Designing a minibinder against spore coat protein GerQ

The target is GerQ from Paenibacillus cellulosilyticus.

Target sequence: MGEAKRTIRRNEKRRRNRNRIRMMGYQRWLQSVRGNLATFYMTYPNNSQWNARSFTGVIVSTGKDHVVIQDEATGRTEMLLYRNLDYVTIDLIF

Starting binder: DEEEIYARPFLPERDDGEPVLNVVVSVSEEADDEDPKEFLELIKEIKEKFGAKKVRLELYFED

Predicted structure:
Amino acid sequence: MGEAKRTIRRNEKRRRNRNRIRMMGYQRWLQSVRGNLATFYMTYPNNSQWNARSFTGVIVSTGKDHVVIQDEATGRTEMLLYRNLDYVTIDLIF
Amino acid sequence: DEEEIYARPFLPERDDGEPVLNVVVSVSEEADDEDPKEFLELIKEIKEKFGAKKVRLELYFED
Repeated sequence: MGEAKRTIRRNEKRRRNRNRIRMMGYQRWLQSVRGNLATFYMTYPNNSQWNARSFTGVIVSTGKDHVVIQDEATGRTEMLLYRNLDYVTIDLIF
Repeated sequence: DEEEIYARPFLPERDDGEPVLNVVVSVSEEADDEDPKEFLELIKEIKEKFGAKKVRLELYFED
């Protein structure tokens, strides 16, 4: 039950700057786990037929607004935007 | 709007016969100055202390 919680508050009033900072945080974390197998849970809000989907692959690269993964079984490469990303589960290999 | 990073060790979830350490991290709208590499090293130490075979990391990307 031990939980270490660090609260960092950035009180910025510009929405555009907040979005840029958020994207850099996502890139930094995903880059640190590059090379691992991960599953990305995405939501596409305006697609009534298909609004939630998951993608599994090895994290190959990260950009400012996206991550690239590759399915090892098929070789298929996918580019996933952070704006649609809900969460990711990563199987860490140490 | 605050950036929260936490990890909770809990009972290993079974992944079809292997103990798994699940770690949950919430990555919010602001970049943290802490180095993810240091956090990953801590997870590795916890994995070894609990005897887990696998580590599953969940990263939540909150708006």

Every structure and change in binding described here is predicted, not measured.

Problem 1. Binder Asp32 makes a backbone hydrogen bond to target Arg28, and binder Lys47 rests on target Phe94. If we introduce D32F and K47I, should we expect improvement?

Solution. No, expect a decline. No reliable complex emerges, so either mutation could be responsible. The parent sequence, meaning the best design so far, stays unchanged.

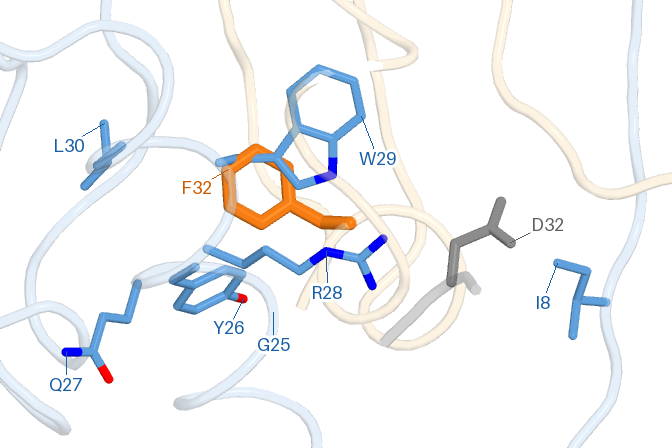
D32F overlaid on the parent's pose near target Arg28 and Trp29, with the old side chain gray, the new one orange and target residues blue. Here and below, any dashes link polar atoms that lie close in one sampled model; the description keeps to bonds found in a majority of the models.

Problem 2. Binder Pro36 touches target Arg28 and Trp29, while binder Arg56 touches target Thr89 and forms a salt bridge with Asp91. Would P36L with R56M hold the target more firmly?

Solution. No, a looser hold is predicted, and the binder's placement is uncertain. Methionine cannot keep the salt bridge, which may contribute.

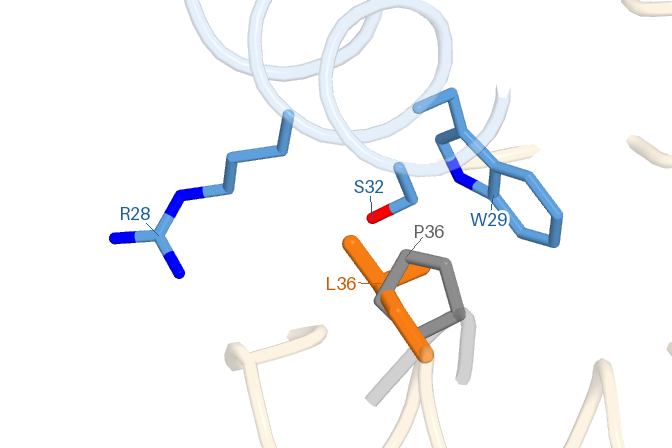
P36L beside target Arg28, Trp29 and Ser32.

Problem 3. Binder loop residues Arg8 and Glu30 have no steady target partners. How would you describe the impact of R8H and E30G?

Solution. Negligible, most likely, so the parent sequence stays. His8 finds no partner, and Gly30 only grazes target Arg10 and Ile21. The binder shifts, gaining polar contacts with target Arg14 and Arg22 to no evident benefit.

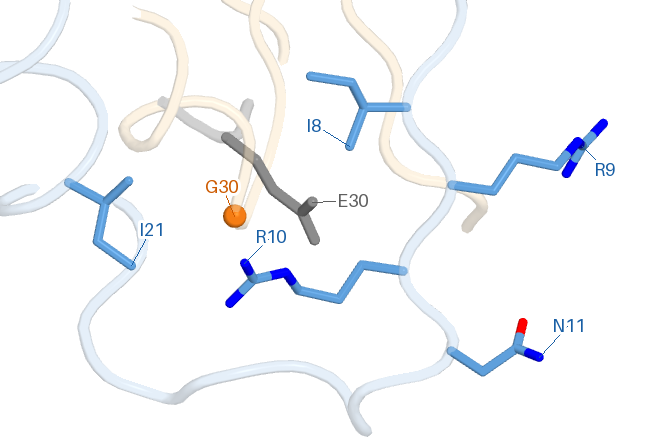
E30G near target Arg10 and Ile21.

Problem 4. Binder Asp1 has no lasting target contact, while Glu58, on the binder's third strand, lies against target Thr89. Should we expect D1N and E58T to improve binding?

Solution. Yes, a large improvement is expected, and this becomes the parent sequence. Asn1 stays unengaged, but Thr58 touches target Tyr87 as well as Thr89. The binder shifts: its Val27, Leu59 and Phe61 reach target Gly25, Leu30 and Arg18, respectively, while its Asp32 loses the bond to target Arg28. Threonine suits strands and may fit these uncharged neighbors better than glutamate, though neither mutation is tested alone.

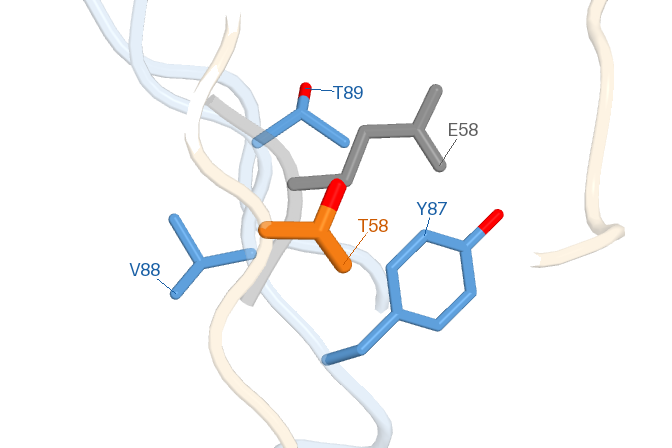
E58T against target Tyr87, Val88 and Thr89.

Problem 5. Binder Leu57 pairs its backbone with target Ile90 and packs against Ile90 and Leu92. Binder Phe61 nestles among target Arg18, Ile21, Arg22 and Tyr26, with a backbone hydrogen bond to the last. Would L57Q and F61Q tighten the hold?

Solution. No, the predicted hold is far weaker, with no dependable arrangement. Polar glutamines probably replace these two hydrophobic side chains poorly.

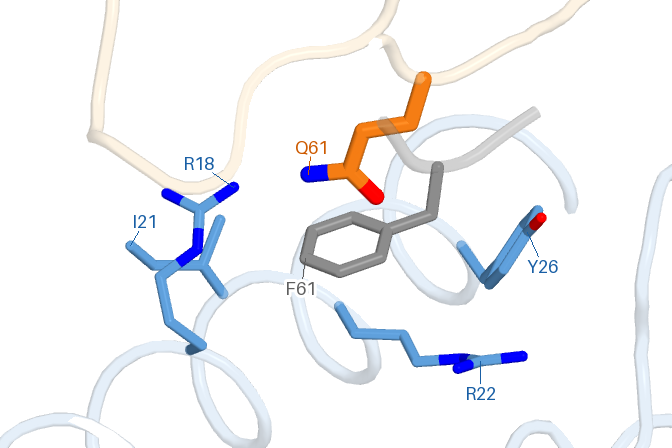
F61Q overlaid on the parent's pose among target Arg18, Ile21, Arg22 and Tyr26.

Problem 6. Binder loop residue Val27 touches target Gly25, Tyr26 and Trp29. Binder Val55 pairs with the backbone of target Leu92 and touches Leu92 and Phe94. What impact do V27Y and V55W have?

Solution. Strongly negative, most likely. The binder cannot be placed with confidence; bulky rings may overcrowd spaces that suit valine.

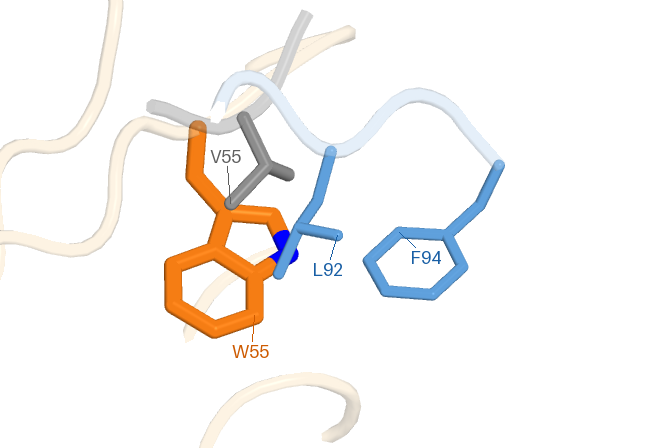
V55W beside target Leu92 and Phe94.

Problem 7. Binder Thr58 touches target Tyr87 and Thr89. Binder Leu59 packs against target Trp29, Leu30, Val88 and Ile90, pairing backbones with Val88. If we introduce T58A and L59M, should the binder improve?

Solution. No, expect a steep decline, without a trustworthy complex. Alanine offers less packing surface and methionine is more flexible, so the strand may fit less snugly.

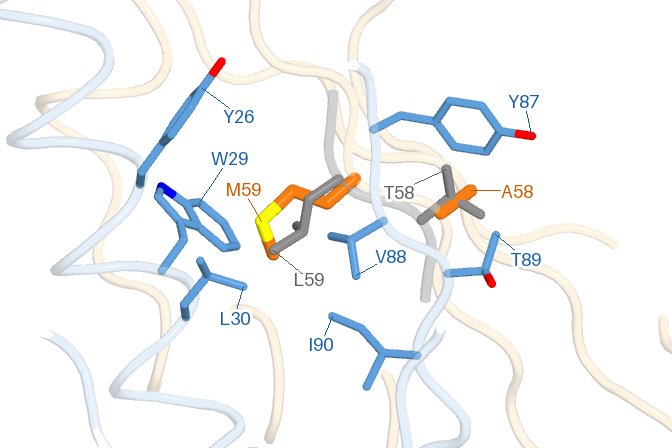
T58A and L59M near target Trp29, Tyr87, Thr89 and Ile90.

Problem 8. Binder helix residue Lys44 touches target Phe94, and the binder's terminal Asp63 forms a salt bridge with target Arg18. Would K44V and D63F grip more firmly?

Solution. No, less firmly, by prediction. Val44 still touches target Phe94, although binder Ile43 no longer does, and Phe63 settles on target Arg22 and Tyr26. The new packing apparently fails to repay losses that include the salt bridge.

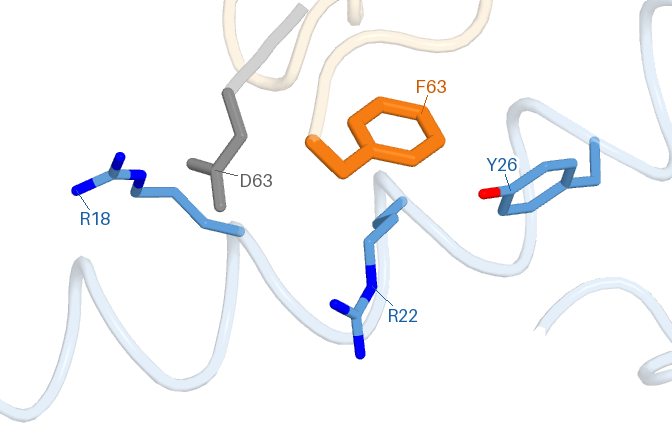
D63F near target Arg18, Arg22 and Tyr26.

Problem 9. Binder Leu57 meets target Ile90 and Leu92, and binder Phe61 meets target Arg18, Ile21, Arg22 and Tyr26. How do L57H and F61Q affect binding?

Solution. Very negatively, most likely, leaving no reliable placement. Histidine in place of glutamine at 57 does not rescue the pair, suggesting again that at least one site needs hydrophobic bulk.

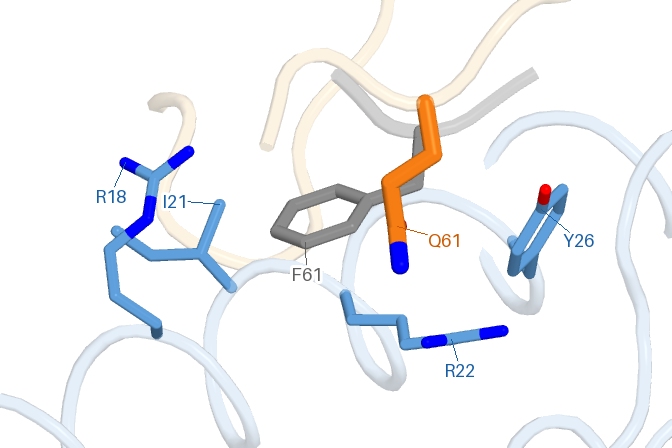
F61Q superimposed on the parent's pose beside target Arg18, Ile21, Arg22 and Tyr26.

Problem 10. Binder Val27 lies against target Gly25, Tyr26 and Trp29, and binder helix residue Leu40 against target Ser32 and Val33. Should we expect a gain from V27P and L40R?

Solution. No, expect a large decline. The complex is too uncertain to show why, but proline may distort the loop, and arginine brings charge to a largely nonpolar patch.

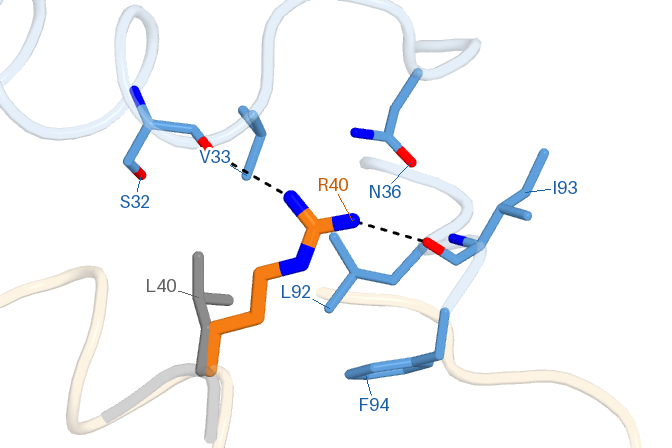
L40R near target Ser32, Val33 and Leu92.

Problem 11. Binder Phe61 covers target Arg18, Ile21, Arg22 and Tyr26, while binder Asp63 pairs with that arginine at 18. Would F61Q and D63N give a firmer hold?

Solution. No, a weaker one is predicted. The binder shifts, Gln61 keeps only the packing and backbone hydrogen bond with target Tyr26, and Asn63 has no steady partner. Losing both ring and charge plausibly loosens this end.

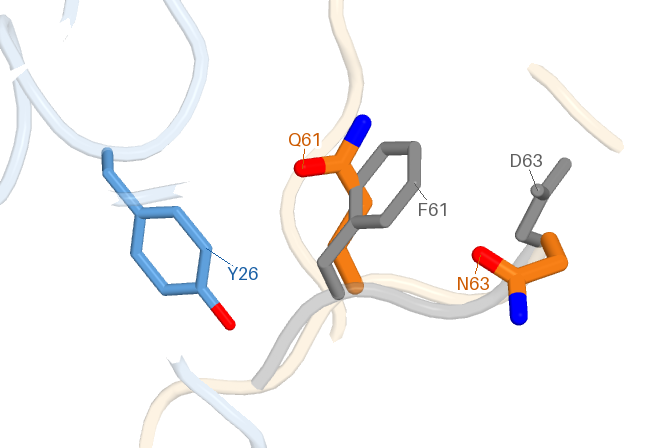
F61Q and D63N near target Tyr26, with the old binder overlaid on the new pose.

Problem 12. Binder strand residue Tyr60 rests on target Tyr87, and binder Phe61 on the target's helical patch from Arg18 to Tyr26. What is the impact of Y60F and F61Q?

Solution. Negative, most likely. Phe60 still meets target Tyr87, but Gln61 holds only target Tyr26, and the shifted binder loses its Asp63 salt bridge. The contacts point toward position 61 without isolating it.

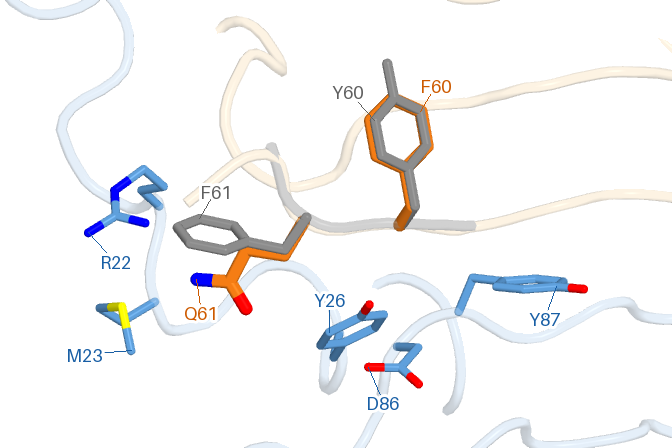
Y60F and F61Q near target Tyr26 and Tyr87, with the old binder overlaid on the new pose.

Problem 13. Binder helix residue Pro36 touches target Arg28 and Trp29, and binder Thr58 touches target Tyr87 and Thr89. If we introduce P36I and T58L, should we expect improvement?

Solution. Yes, improvement is expected, and both mutations join the parent sequence. Each position keeps its partners. Binder Leu57 gains contact with target Trp29, while binder Glu34 loses a backbone hydrogen bond to target Arg28. Larger aliphatic side chains may cover these surfaces better, though the credit cannot be divided. The similar P36L may have suffered from its shape or from accompanying R56M.

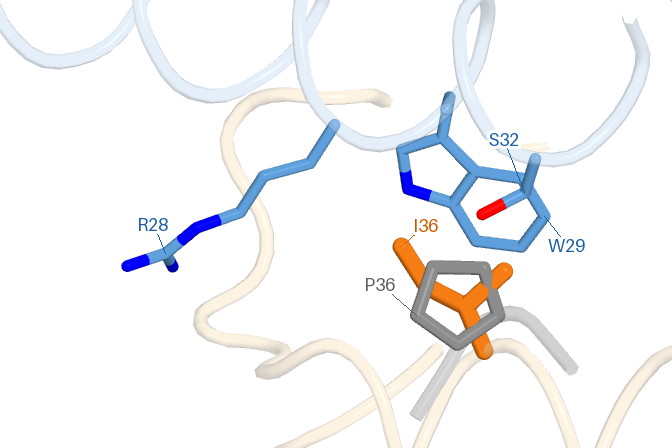
P36I beside target Arg28, Trp29 and Ser32.

Problem 14. Binder Tyr60 now only brushes target Tyr26, Asp86 and Tyr87, while binder Phe61 still covers target Arg18, Ile21, Arg22 and Tyr26. Would Y60F and F61S hold on more firmly?

Solution. No, less firmly, as modelled. Phe60 remains marginal. Ser61 keeps target Arg22 and Tyr26, including the backbone hydrogen bond, but seems too small to reach Arg18 and Ile21.

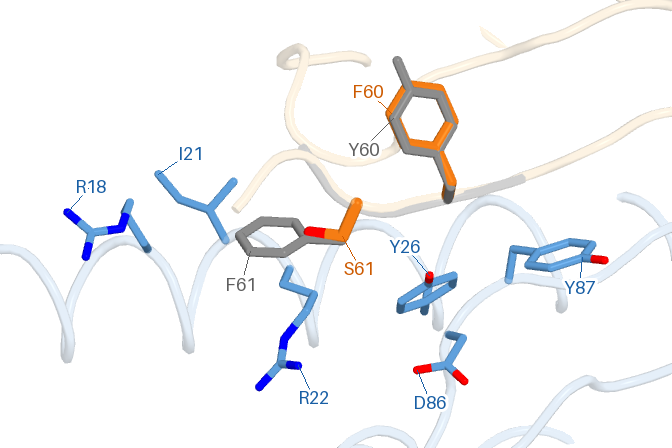
Y60F and F61S near target Arg18, Ile21, Tyr26 and Tyr87.

Problem 15. Binder loop residues Glu3 and Glu30 make no consistent target contact. How would you describe the impact of E3N and E30K?

Solution. Positive, most likely, and this design becomes the parent sequence. Neither new residue engages the target, so direct contacts do not explain the gain. Elsewhere, binder Asp33 gains a salt bridge to target Arg28, and binder Leu59 leaves target Leu30. A less negative binder surface might help indirectly.

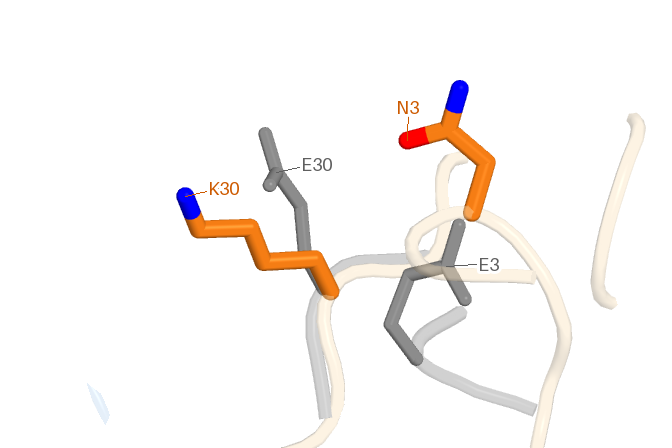
E3N and E30K, with the old binder overlaid on the new pose and no target residue close enough to draw.

Problem 16. Binder Tyr60 skims target Tyr26, Asp86 and Tyr87, and binder Phe61 occupies the patch from target Arg18 to Tyr26. Should Y60F and F61Q improve this parent sequence?

Solution. No, expect a large decline. Phe60 remains peripheral, and Gln61 again retains only target Tyr26. The binder shifts and loses contacts with target Val33, Asp91 and Phe94, suggesting that this end helps position the whole interface.

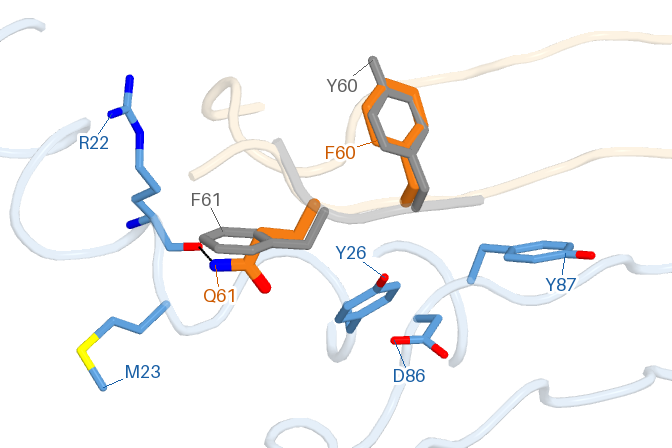
Y60F and F61Q beside target Arg22, Tyr26 and Tyr87, with the old binder overlaid on the new pose.

Problem 17. Binder Val27 touches target Gly25, Tyr26 and Trp29, and binder Leu59 sits among target Trp29, Val88 and Ile90. Would V27I and L59E strengthen the grip?

Solution. No, the predicted grip is far weaker. In a shifted complex, Ile27 touches only target Trp29. Glu59 keeps its backbone pairing and both touches and hydrogen-bonds to target Trp29, but stops packing against Val88 and Ile90. A charge in this hydrophobic site probably costs more than the new bond returns.

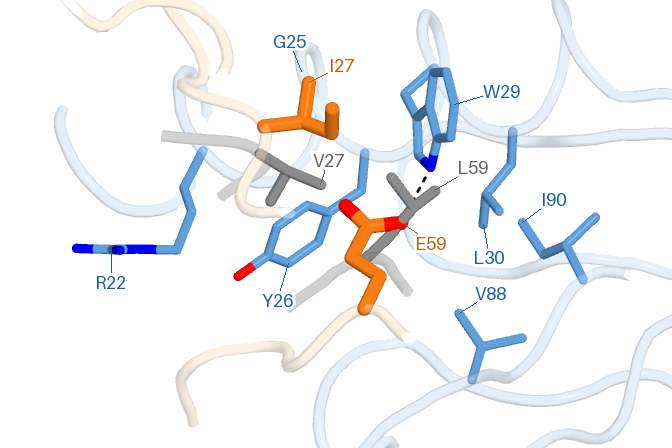
V27I and L59E near target Tyr26, Trp29, Val88 and Ile90.

Problem 18. Binder loop residue Ile5 touches target Trp29, and binder Asp63 lies against target Arg18 in a salt bridge. What effect do I5F and D63N have?

Solution. A negative one, most likely. Phe5 keeps its partner, but Asn63 hardly reaches target Arg18. Loss of the negative charge is a plausible cause, consistent with both earlier designs that replace Asp63.

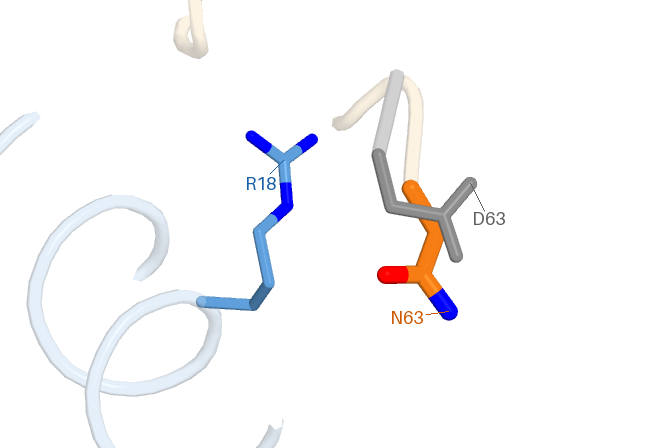
D63N beside target Arg18.

Problem 19. In the binder's helix, Asp33 forms a salt bridge with target Arg28, and Leu40 touches target Val33. If we introduce D33Q and L40Q, should binding improve?

Solution. No, expect a steep decline, with no credible bound arrangement. Removing a charge pair and a hydrophobic contact together may unseat the helix.

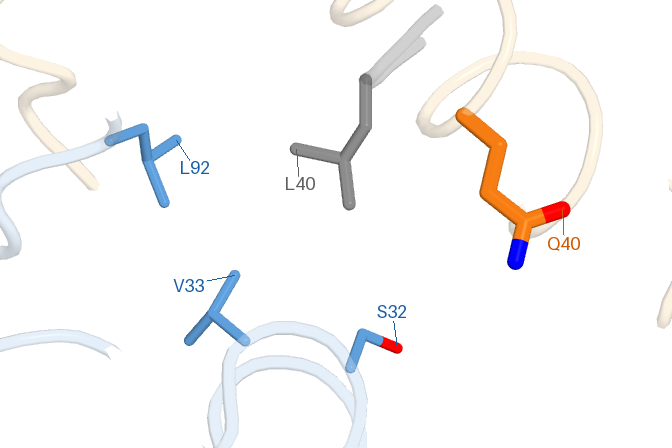
L40Q overlaid on the parent's pose near target Ser32, Val33 and Leu92.

The best design is that of Problem 15, predicted to bind far better than the start. It carries D1N, E3N, E30K, P36I and E58L, the last by way of threonine.

Final binder: NENEIYARPFLPERDDGEPVLNVVVSVSEKADDEDIKEFLELIKEIKEKFGAKKVRLLLYFED

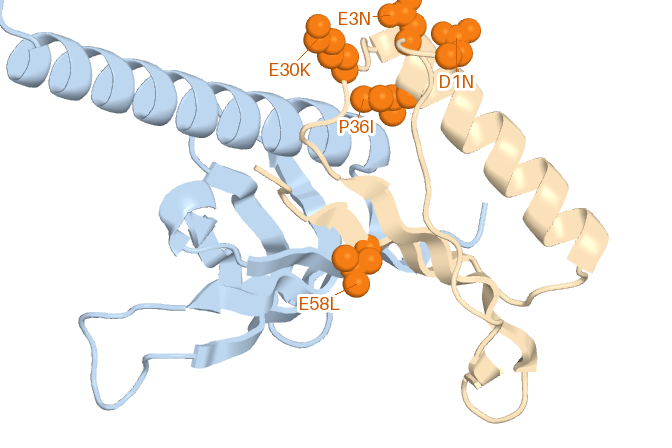
The final complex, with the target pale blue, the binder pale orange and side chains that differ from the start as orange spheres.

The predictions favor a binder strand whose Val55, Leu57 and Leu59 pair backbones with target Leu92, Ile90 and Val88 and supply medium-sized hydrophobic side chains. At binder position 58, threonine and then leucine accompany gains against target Tyr87 and Thr89. Target Trp29 gathers nonpolar binder residues, including Ile5, Val25, Val27, Ile36 and Phe39, while binder Leu40 and Ile43 cover target Val33 and Phe94.

They also favor phenylalanine at binder position 61, against the target helix, and complementary charges: binder Asp33 and Asp63 for target Arg28 and Arg18, and binder Lys54 and Arg56 for target Asp91. Because mutations come in pairs, lessons about single positions remain inferences. On that basis, avoid polar replacements at binder positions 40, 57, 59 and 61, large rings at 27 and 55, and removal of the salt-bridging charges.